# An antibody interface on the chaperone PqqD

The starting design was an antibody Fv that sat mainly by its light chain on PqqD, a bacterial peptide chaperone of pyrroloquinoline quinone biosynthesis. All structures and outcomes here were computed, not measured.

Target: MNNNVGLQRTDIVEIDPTFLFRWEEPQRAYVLLYPEGLVKLNSTAGEILAVVAQTVAVGDLLDNFIAKYNNPDIEDDILTFLEASNERGWVRIKR

Starting design: VH: EVKLHQSGAELVNPGASVKISCKAPGYTFTNDKMEWVKQRPGHGLEWIGEIDLKKGKTNYNEKFKDKATFTADTSSNTAYMQLSSLTSDDSAVYYCAKSFEYYWGQGTTVTVSS VL: DIELTQSPSSMYASLGERVTITCKASQDIFNFLNWFQQKPGKSPKTLIYHADQLADGVPSRFSGSGSGQDYSLIISSLEFEDMGIYYCLQDVKRPYTFGGGTKLELK

The two are predicted to dock like this:
């Protein structure tokens, strides 16, 4: 049995409360704001975090984007981003 | 000034082990990862792996999982990498880096005698 | 593993010239792209992190751009001290991987 598990479809993800997620007009991008600065997000990262901001199950987030882009192949990219975001403390996981 | 200080050069016999230290300053950045990198002449840079200095969690590049072992001493803000069963392929400069967003150590040259 | 392809592998440039070095990722890396400078006999020095953020103490003639799979390091006006090897690195997905490097030499 492979116990090397990343995010599960039942995991709940949300933006960590130490960050403020918003569109930043001078940057022309979504950003994460924190006391020491900001993180500029590319358009795909911004779209993903806009859904995460609603506090959502990973499975529902994946289904949303697969349906929106009619492309099941984006699942790995989304999971990769969510895991990297969790590592940076941008996104927290509630199990 | 150098922000990460590594231990000095090592000349060692094949089959031996070596332990490289990397001392960080006493303040904390937003990312607590210490990264380890190998550079051989003509081979560019290779990521060996990382250790979270506060939690002790390690992640190894599969290529190095049987070669390198990471530890940390939080009281001295020092990370360590032990390289085991040394061969000539392990002769390289080894770097530590703070989360790749910040500073690199000065490097530690390991030479495995033939 | 995510492959990073740097171009060019080496180049000559004149003082004052605008220099562009590119790094192409095999998949979207979400701006988790860092640039380092390494001078002969020295350790790498962080220039840019998260694609376009200038590291502390780095001259403003350096900038980063790009998103998705395509990234660039730009030196707006080359100075003598800018000679060396430049590397990109992705830190989105383990194992973290470096580009092959770009050697920048004075013409």
């Amino acid at each position: 049995m492979n116990n090397n598990v990343g995010l599960q479809r039942t995991d709940i993800v949300e933006i960590d409360p130490t960050f403020l997620f918003r569109w930043e007009e001078p940057q022309r991008a979504y950003v994460l704001l924190y006391p020491e600065g900001l993180v500029k997000l590319n358009s795909t990262a911004g779209e993903i975090l806009a859904v995460v901001a609603q506090t959502v199950a990973v499975g529902d987030l994946l289904d949303n984007f697969i349906a929106k882009y009619n492309n099941p192949d984006i699942e790995d990219d989304i999971l990769t981003f969510l895991e990297a975001s969790n590592e940076r403390g941008w996104v927290r996981i509630k199990r | 000034e150098v922000k990460l200080h590594q231990s000095g050069a090592e000349l060692v016999n094949p089959g031996a082990s070596v332990k490289i230290s990397c001392k960080a300053p006493g303040y904390t950045f937003t990312n607590d990862k210490m990264e380890w990198v190998k550079q051989r002449p003509g081979h560019g840079l290779e990521w060996i792996g990382e250790i979270d200095l506060k939690k002790g969690k390690t992640n190894y590049n599969e290529k190095f999982k049987d070669k390198a072992t990471f530890t940390a001493d939080t009281s001295s803000n020092t990370a360590y990498m032990q390289l085991s069963s040394l061969t000539s392929d392990d002769s390289a400069v080894y770097y530590c880096a703070k989360s790749f967003e910040y500073y690199w150590g000065q490097g530690t040259t390991v030479t495995v005698s033939s | 593993d995510i492959e990073l392809t740097q171009s060019p592998s080496s180049m000559y440039a004149s003082l004052g010239e605008r220099v562009t070095i590119t790094c192409k990722a095999s998949q979207d890396i979400f701006n988790f792209l860092n640039w380092f400078q390494q001078k002969p006999g020295k350790s790498p020095k962080t220039l840019i992190y998260h694609a376009d953020q200038l590291a502390d103490g780095v001259p403003s003639r350096f900038s980063g751009s790009g998103s998705g799979q395509d990234y660039s390091l730009i030196i707006s006006s080359l100075e003598f001290e800018d000679m060396g090897i430049y590397y990109c690195l992705q830190d989105v997905k383990r194992p973290y991987t470096f580009g092959g490097g770009t050697k920048l030499e004075l013409k």

Numbering runs sequentially along each chain. Binder residues are marked heavy or light, and unmarked residues belong to the target.

Light F30 and light F32 lay against the target's helices, with light H50 beside a neighbouring strand. Salt bridges joined light K93 to D76, light D91 to R88, and both light R94 and heavy K33 to E87.

## The light chain on the helices

The first variant combined light F to Y at position 32 and K to T at position 93. The phenylalanine had packed against F81, A84, R88 and W90, and the lysine had paired with D76 and rested on T80. The edits rendered the binder far less potent in the prediction. No reliable pose emerged. A buried hydroxyl or a lost salt bridge could each be responsible.

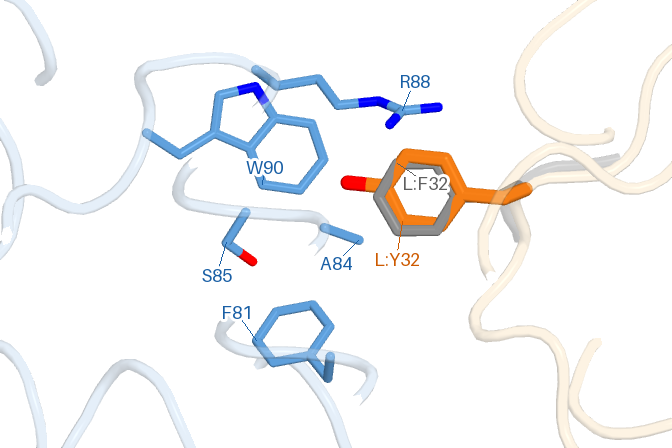
Light F to Y at position 32, overlaid on the baseline pose near F81, A84, R88 and W90, with the old side chain gray, the new orange and target residues blue. Each close-up shows one of several predicted models, with close polar atoms joined by dashes; the text counts only contacts that most of the models share.

In CDR-L1 came light F to L at position 30 and N to D at position 31. The ring had covered T44, A45, D77 and F81, while the asparagine grazed K40, L41 and N42. This binder was predicted to underperform the baseline by far. It could not be placed with confidence. Leucine may have underfilled the site, though the added charge could also have mattered.

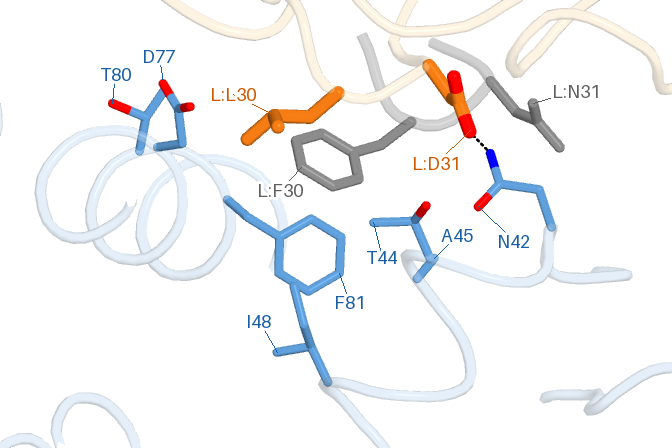
Light F to L at position 30 and N to D at position 31, near N42, T44, A45, D77 and F81.

In CDR-L3, light R to Y at position 94 removed a partner of E87, and light Y to H at position 96 changed a residue without steady contact. Under these edits, predicted affinity moved downward. The new tyrosine only brushed E87, and the histidine found no partner. Heavy F100 now met R88, but light D28 lost its hydrogen bond to N42. The missing salt bridge was the likeliest cause.

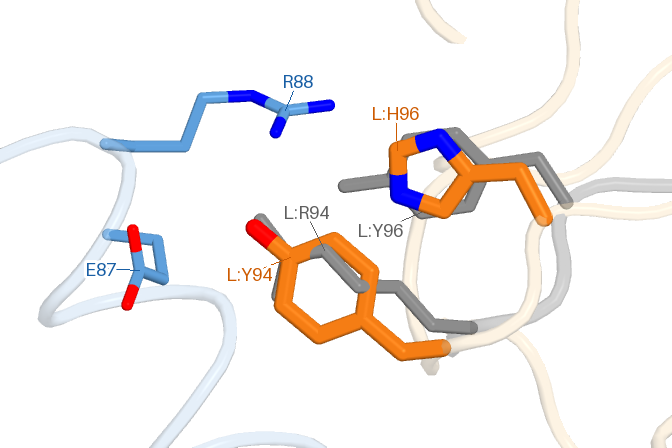
Light R to Y at position 94 and Y to H at position 96, near E87 and R88.

Light V to I at position 92, which had skimmed T80 and A84, accompanied light R to K at position 94, the partner of E87. The variant behaved in the model as roughly equivalent to the baseline. Isoleucine packed on T80 and A84, and lysine kept the bridge, suggesting that either positive side chain could serve. Heavy E50 neared E87, and the light D28 hydrogen bond again disappeared.

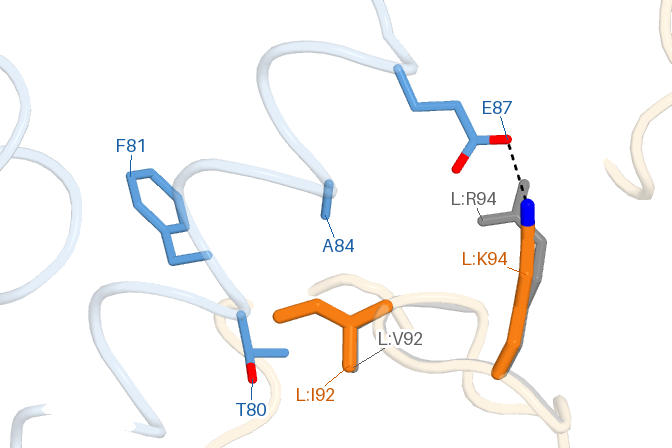
Light V to I at position 92 and R to K at position 94, near T80, A84 and E87.

Light D to E at position 28 and D to S at position 91 changed the partners of N42 and R88, respectively. The binder's predicted hold was about unchanged. Glutamate still hydrogen-bonded to N42, while serine hydrogen-bonded to R88, so a salt bridge there seemed dispensable. Heavy E50 again approached E87. The starting design remained the baseline.

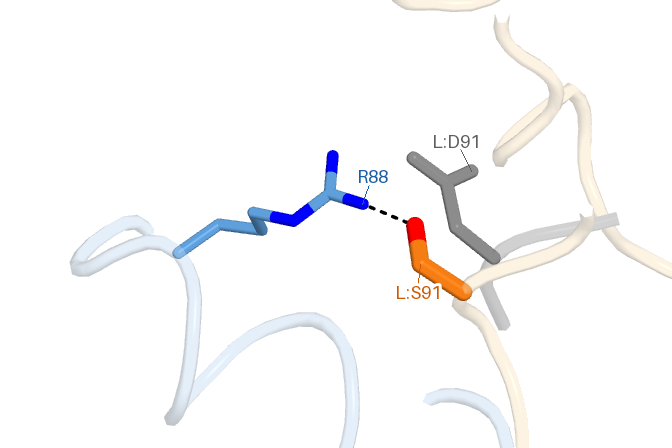
Light D to S at position 91, beside R88.

## The strand edge and the helical face

Heavy F to P at position 100, in CDR-H3, came with light D to Y at position 52, in CDR-L2. The phenylalanine had no steady contact, and the aspartate barely reached K40. These edits rendered the binder more potent in the prediction, and both were carried forward. Proline packed on R88, tyrosine lay against K40, and light Q53 hydrogen-bonded to the L38 backbone, although heavy E50 sat near E87. Arginine and lysine offer long hydrocarbon stems, so either ring may have helped.

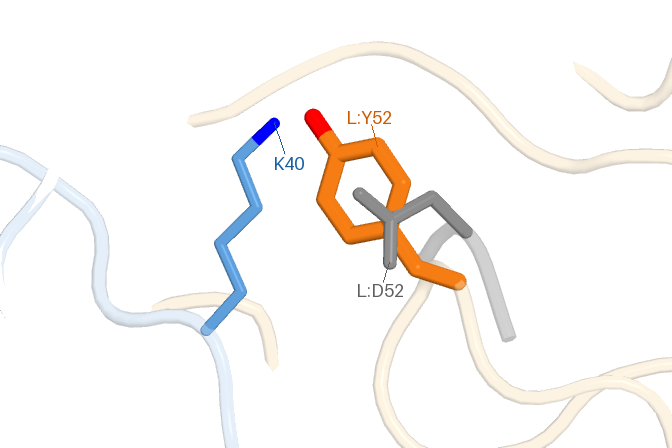
Light D to Y at position 52, beside K40.

Light F to V at position 32 replaced the ring against F81, A84, R88 and W90, while light H to W at position 50 enlarged the neighbour of V39 and W90. This binder was predicted to fall far short of the baseline. Its pose was uncertain. Valine might have left a cavity, or tryptophan might have crowded the strand.

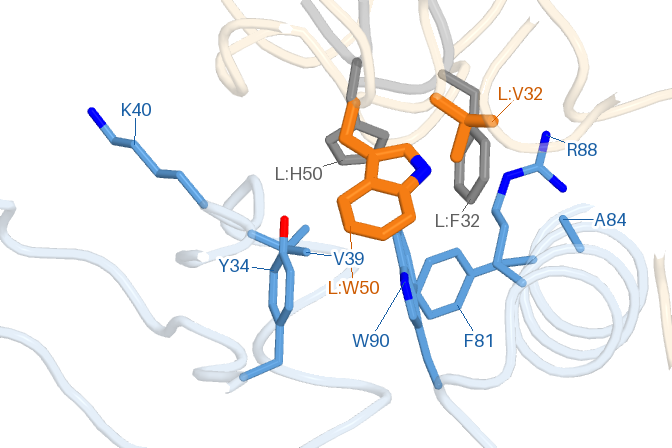
Light F to V at position 32 and H to W at position 50, near V39, F81, R88 and W90.

Light V to K at position 92 altered a residue in slight contact with T80 and A84. Under this edit, computed affinity dropped sharply. No dependable pose remained. A long, charged side chain probably did not fit against this largely nonpolar stretch of helix.

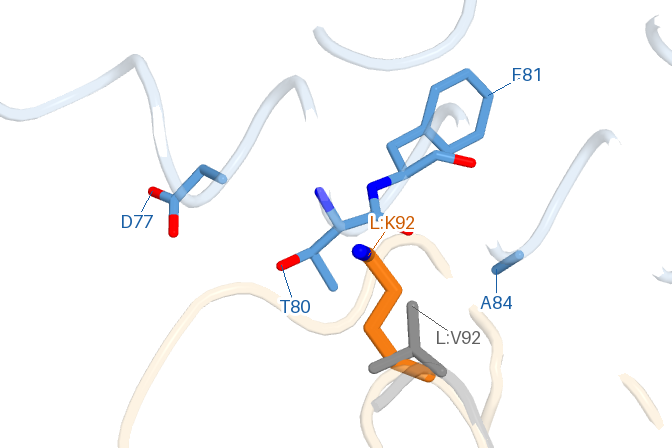
Light V to K at position 92, overlaid on the baseline pose near T80, F81 and A84.

Heavy E to V at position 50 removed a negative charge close to E87. The variant behaved as a predicted near-equal of the baseline and was not kept. Valine made no steady contact, and heavy K33 gained a hydrogen bond to the E87 backbone. Any repulsion had apparently cost little, perhaps because positive residues were nearby.

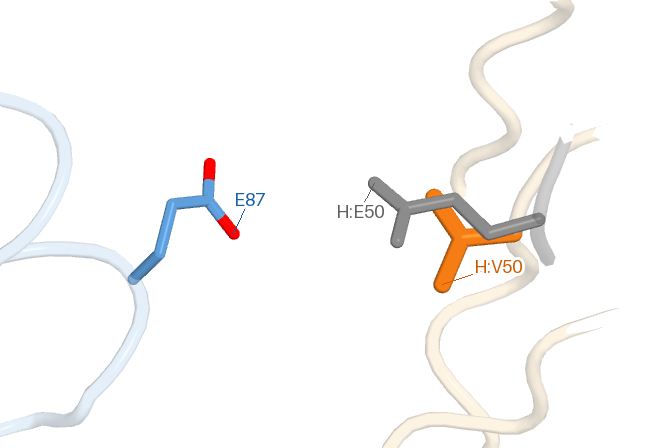
Heavy E to V at position 50, near E87.

## CDR-L1 and CDR-L3

Light D to N at position 28 and D to F at position 91 neutralized the acids bonded to N42 and R88. The modelled hold was much weaker. Asparagine merely grazed D77, while phenylalanine packed on R88 and made a backbone hydrogen bond to it. Light F30 left A45, light K93 left T80, and light N31 traded a hydrogen bond to the K40 backbone for packing on N42. Since serine had been tolerated at light position 91, bulk may have shifted the loops, though neither edit was tested alone.

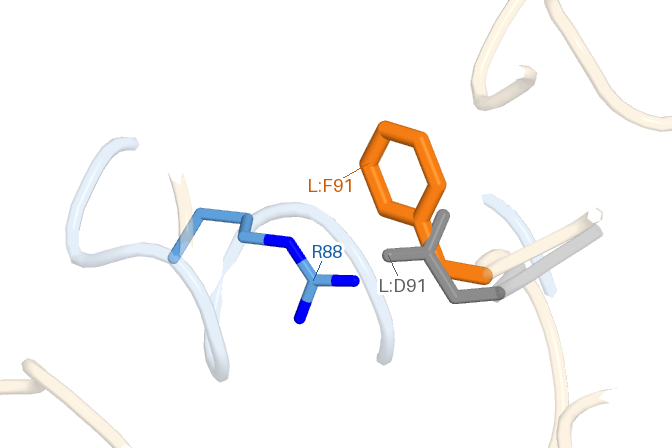
Light D to F at position 91, beside R88.

Light N to S at position 31 shortened the residue that now hydrogen-bonded to the K40 backbone. The edit rendered the binder far less potent in the model. Serine only brushed N42, and light D28 lost its bond to N42. The amide's reach probably secured this loop, and its hydrogen donor was also missing from the earlier aspartate variant.

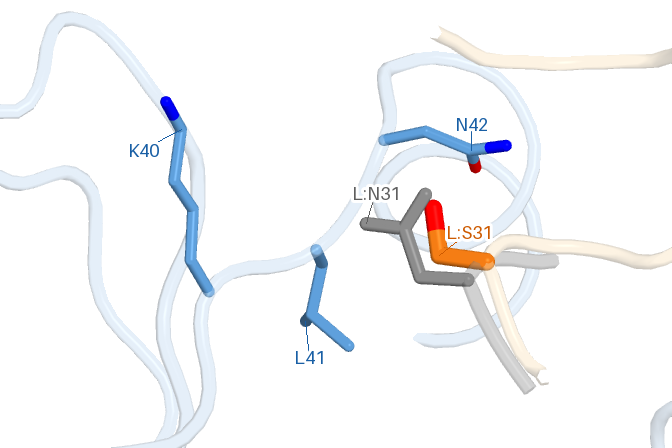
Light N to S at position 31, near K40, L41 and N42.

Light V to L at position 92 revisited the slight contact with T80 and A84. This binder was predicted to roughly match the baseline, which stayed in place. Leucine packed on T80, heavy N31 met E87, and heavy E50 no longer sat close to that acid. As with isoleucine, extra hydrocarbon seemed acceptable but unrewarded.

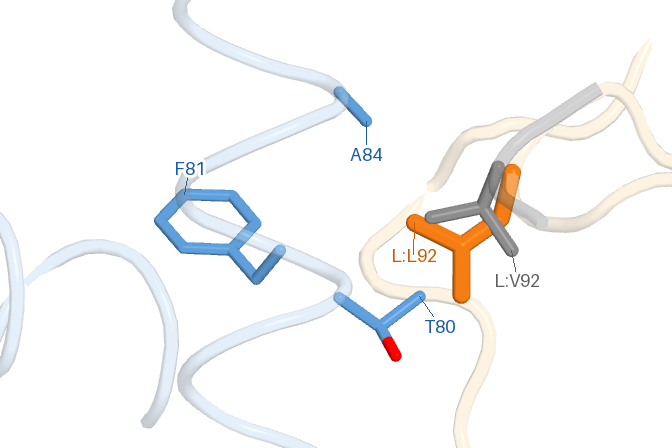
Light V to L at position 92, near T80, F81 and A84.

Light F to D at position 30 exchanged the ring on T44, A45, D77 and F81 for an acid. Under this edit, predicted affinity fell steeply. The model found no convincing pose. Aspartate, like leucine, offered less packing surface, and it probably also repelled D77.

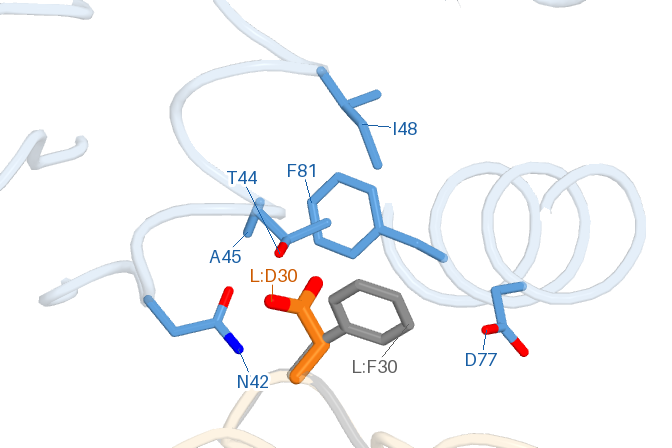
Light F to D at position 30, overlaid on the baseline pose near T44, A45, D77 and F81.

Light Q to Y at position 27 changed a residue that just reached D77. The variant behaved as a compromised binder in the prediction. Tyrosine made no steady contact, but losing so faint a touch hardly explained the result.

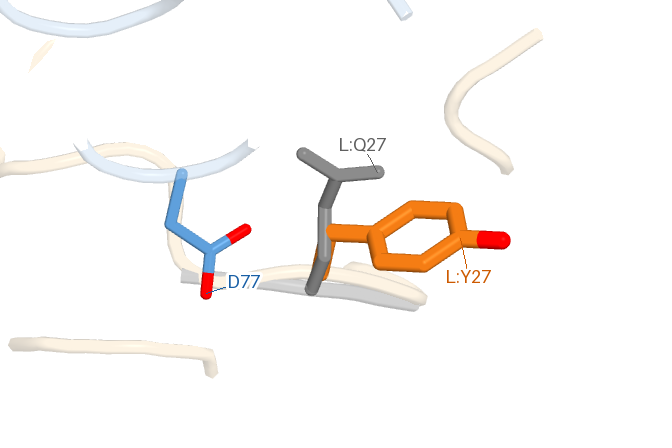
Light Q to Y at position 27, near D77.

## The heavy-chain rim

Heavy K to Y at position 57 replaced a CDR-H2 residue with no steady partner. The binder's predicted hold was stronger, and the edit entered the baseline. Tyrosine packed on N3 and N4, near the target's N terminus, plausibly extending the interface with a flat surface suited to their amides.

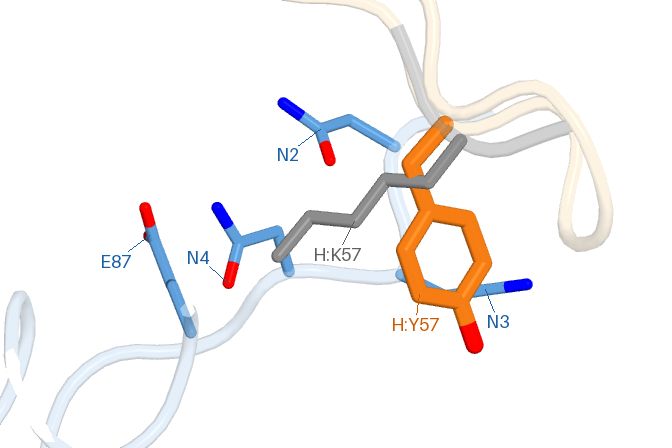
Heavy K to Y at position 57, near N2, N3, N4 and E87.

Heavy D to Y at position 32, which lacked steady contact, was paired with heavy N to Q at position 59, which grazed N2. The edits rendered the binder more potent in the prediction, and both were kept. Neither new residue steadily touched the target, so the contacts left the gain unexplained.

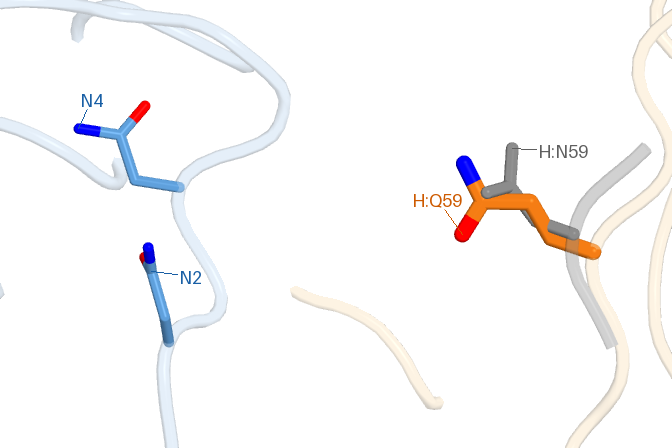
Heavy N to Q at position 59, near N2 and N4.

## The whole interface

That variant was the best overall, with a confidently modelled interface and far better predicted binding than the start. It carried light Y52 and heavy Y32, Y57, Q59 and P100, although the heavy Y57 contacts were not evident in its model.

Final design: VH: EVKLHQSGAELVNPGASVKISCKAPGYTFTNYKMEWVKQRPGHGLEWIGEIDLKKGYTQYNEKFKDKATFTADTSSNTAYMQLSSLTSDDSAVYYCAKSPEYYWGQGTTVTVSS VL: DIELTQSPSSMYASLGERVTITCKASQDIFNFLNWFQQKPGKSPKTLIYHAYQLADGVPSRFSGSGSGQDYSLIISSLEFEDMGIYYCLQDVKRPYTFGGGTKLELK

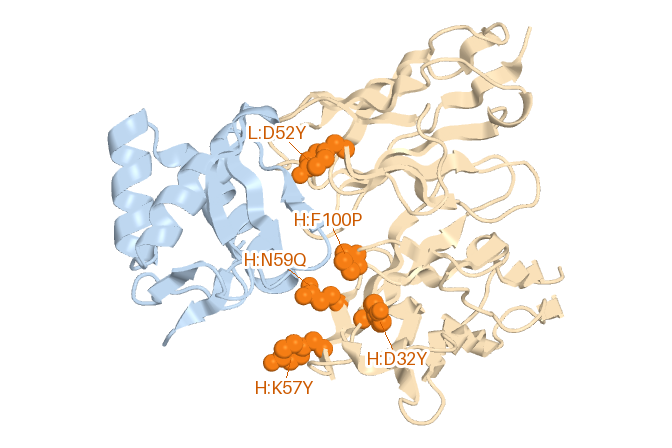
The final complex, with the target pale blue, the binder pale orange and side chains that differ from the start as orange spheres.

For this target, the predictions favored phenylalanines at light positions 30 and 32 over the patch around F81, and asparagine at light 31 for the K40 backbone. They favored an aliphatic residue at light 92 against T80, a positive one at light 94 for E87, and a small polar or acidic one at light 91 for R88. Light K93 and heavy K33 also supplied salt bridges, though neither was tested alone.

Predicted gains came at the margins, with tyrosine at heavy 57 and with two edit pairs: light Y52 and heavy P100 against K40 and R88, and heavy Y32 and Q59. The predictions argued against acid at light 30, lysine at light 92, serine at light 31 and tyrosine at light 27. Less directly, from paired edits, they discouraged replacing light F32 or adding bulk at light 50 or 91.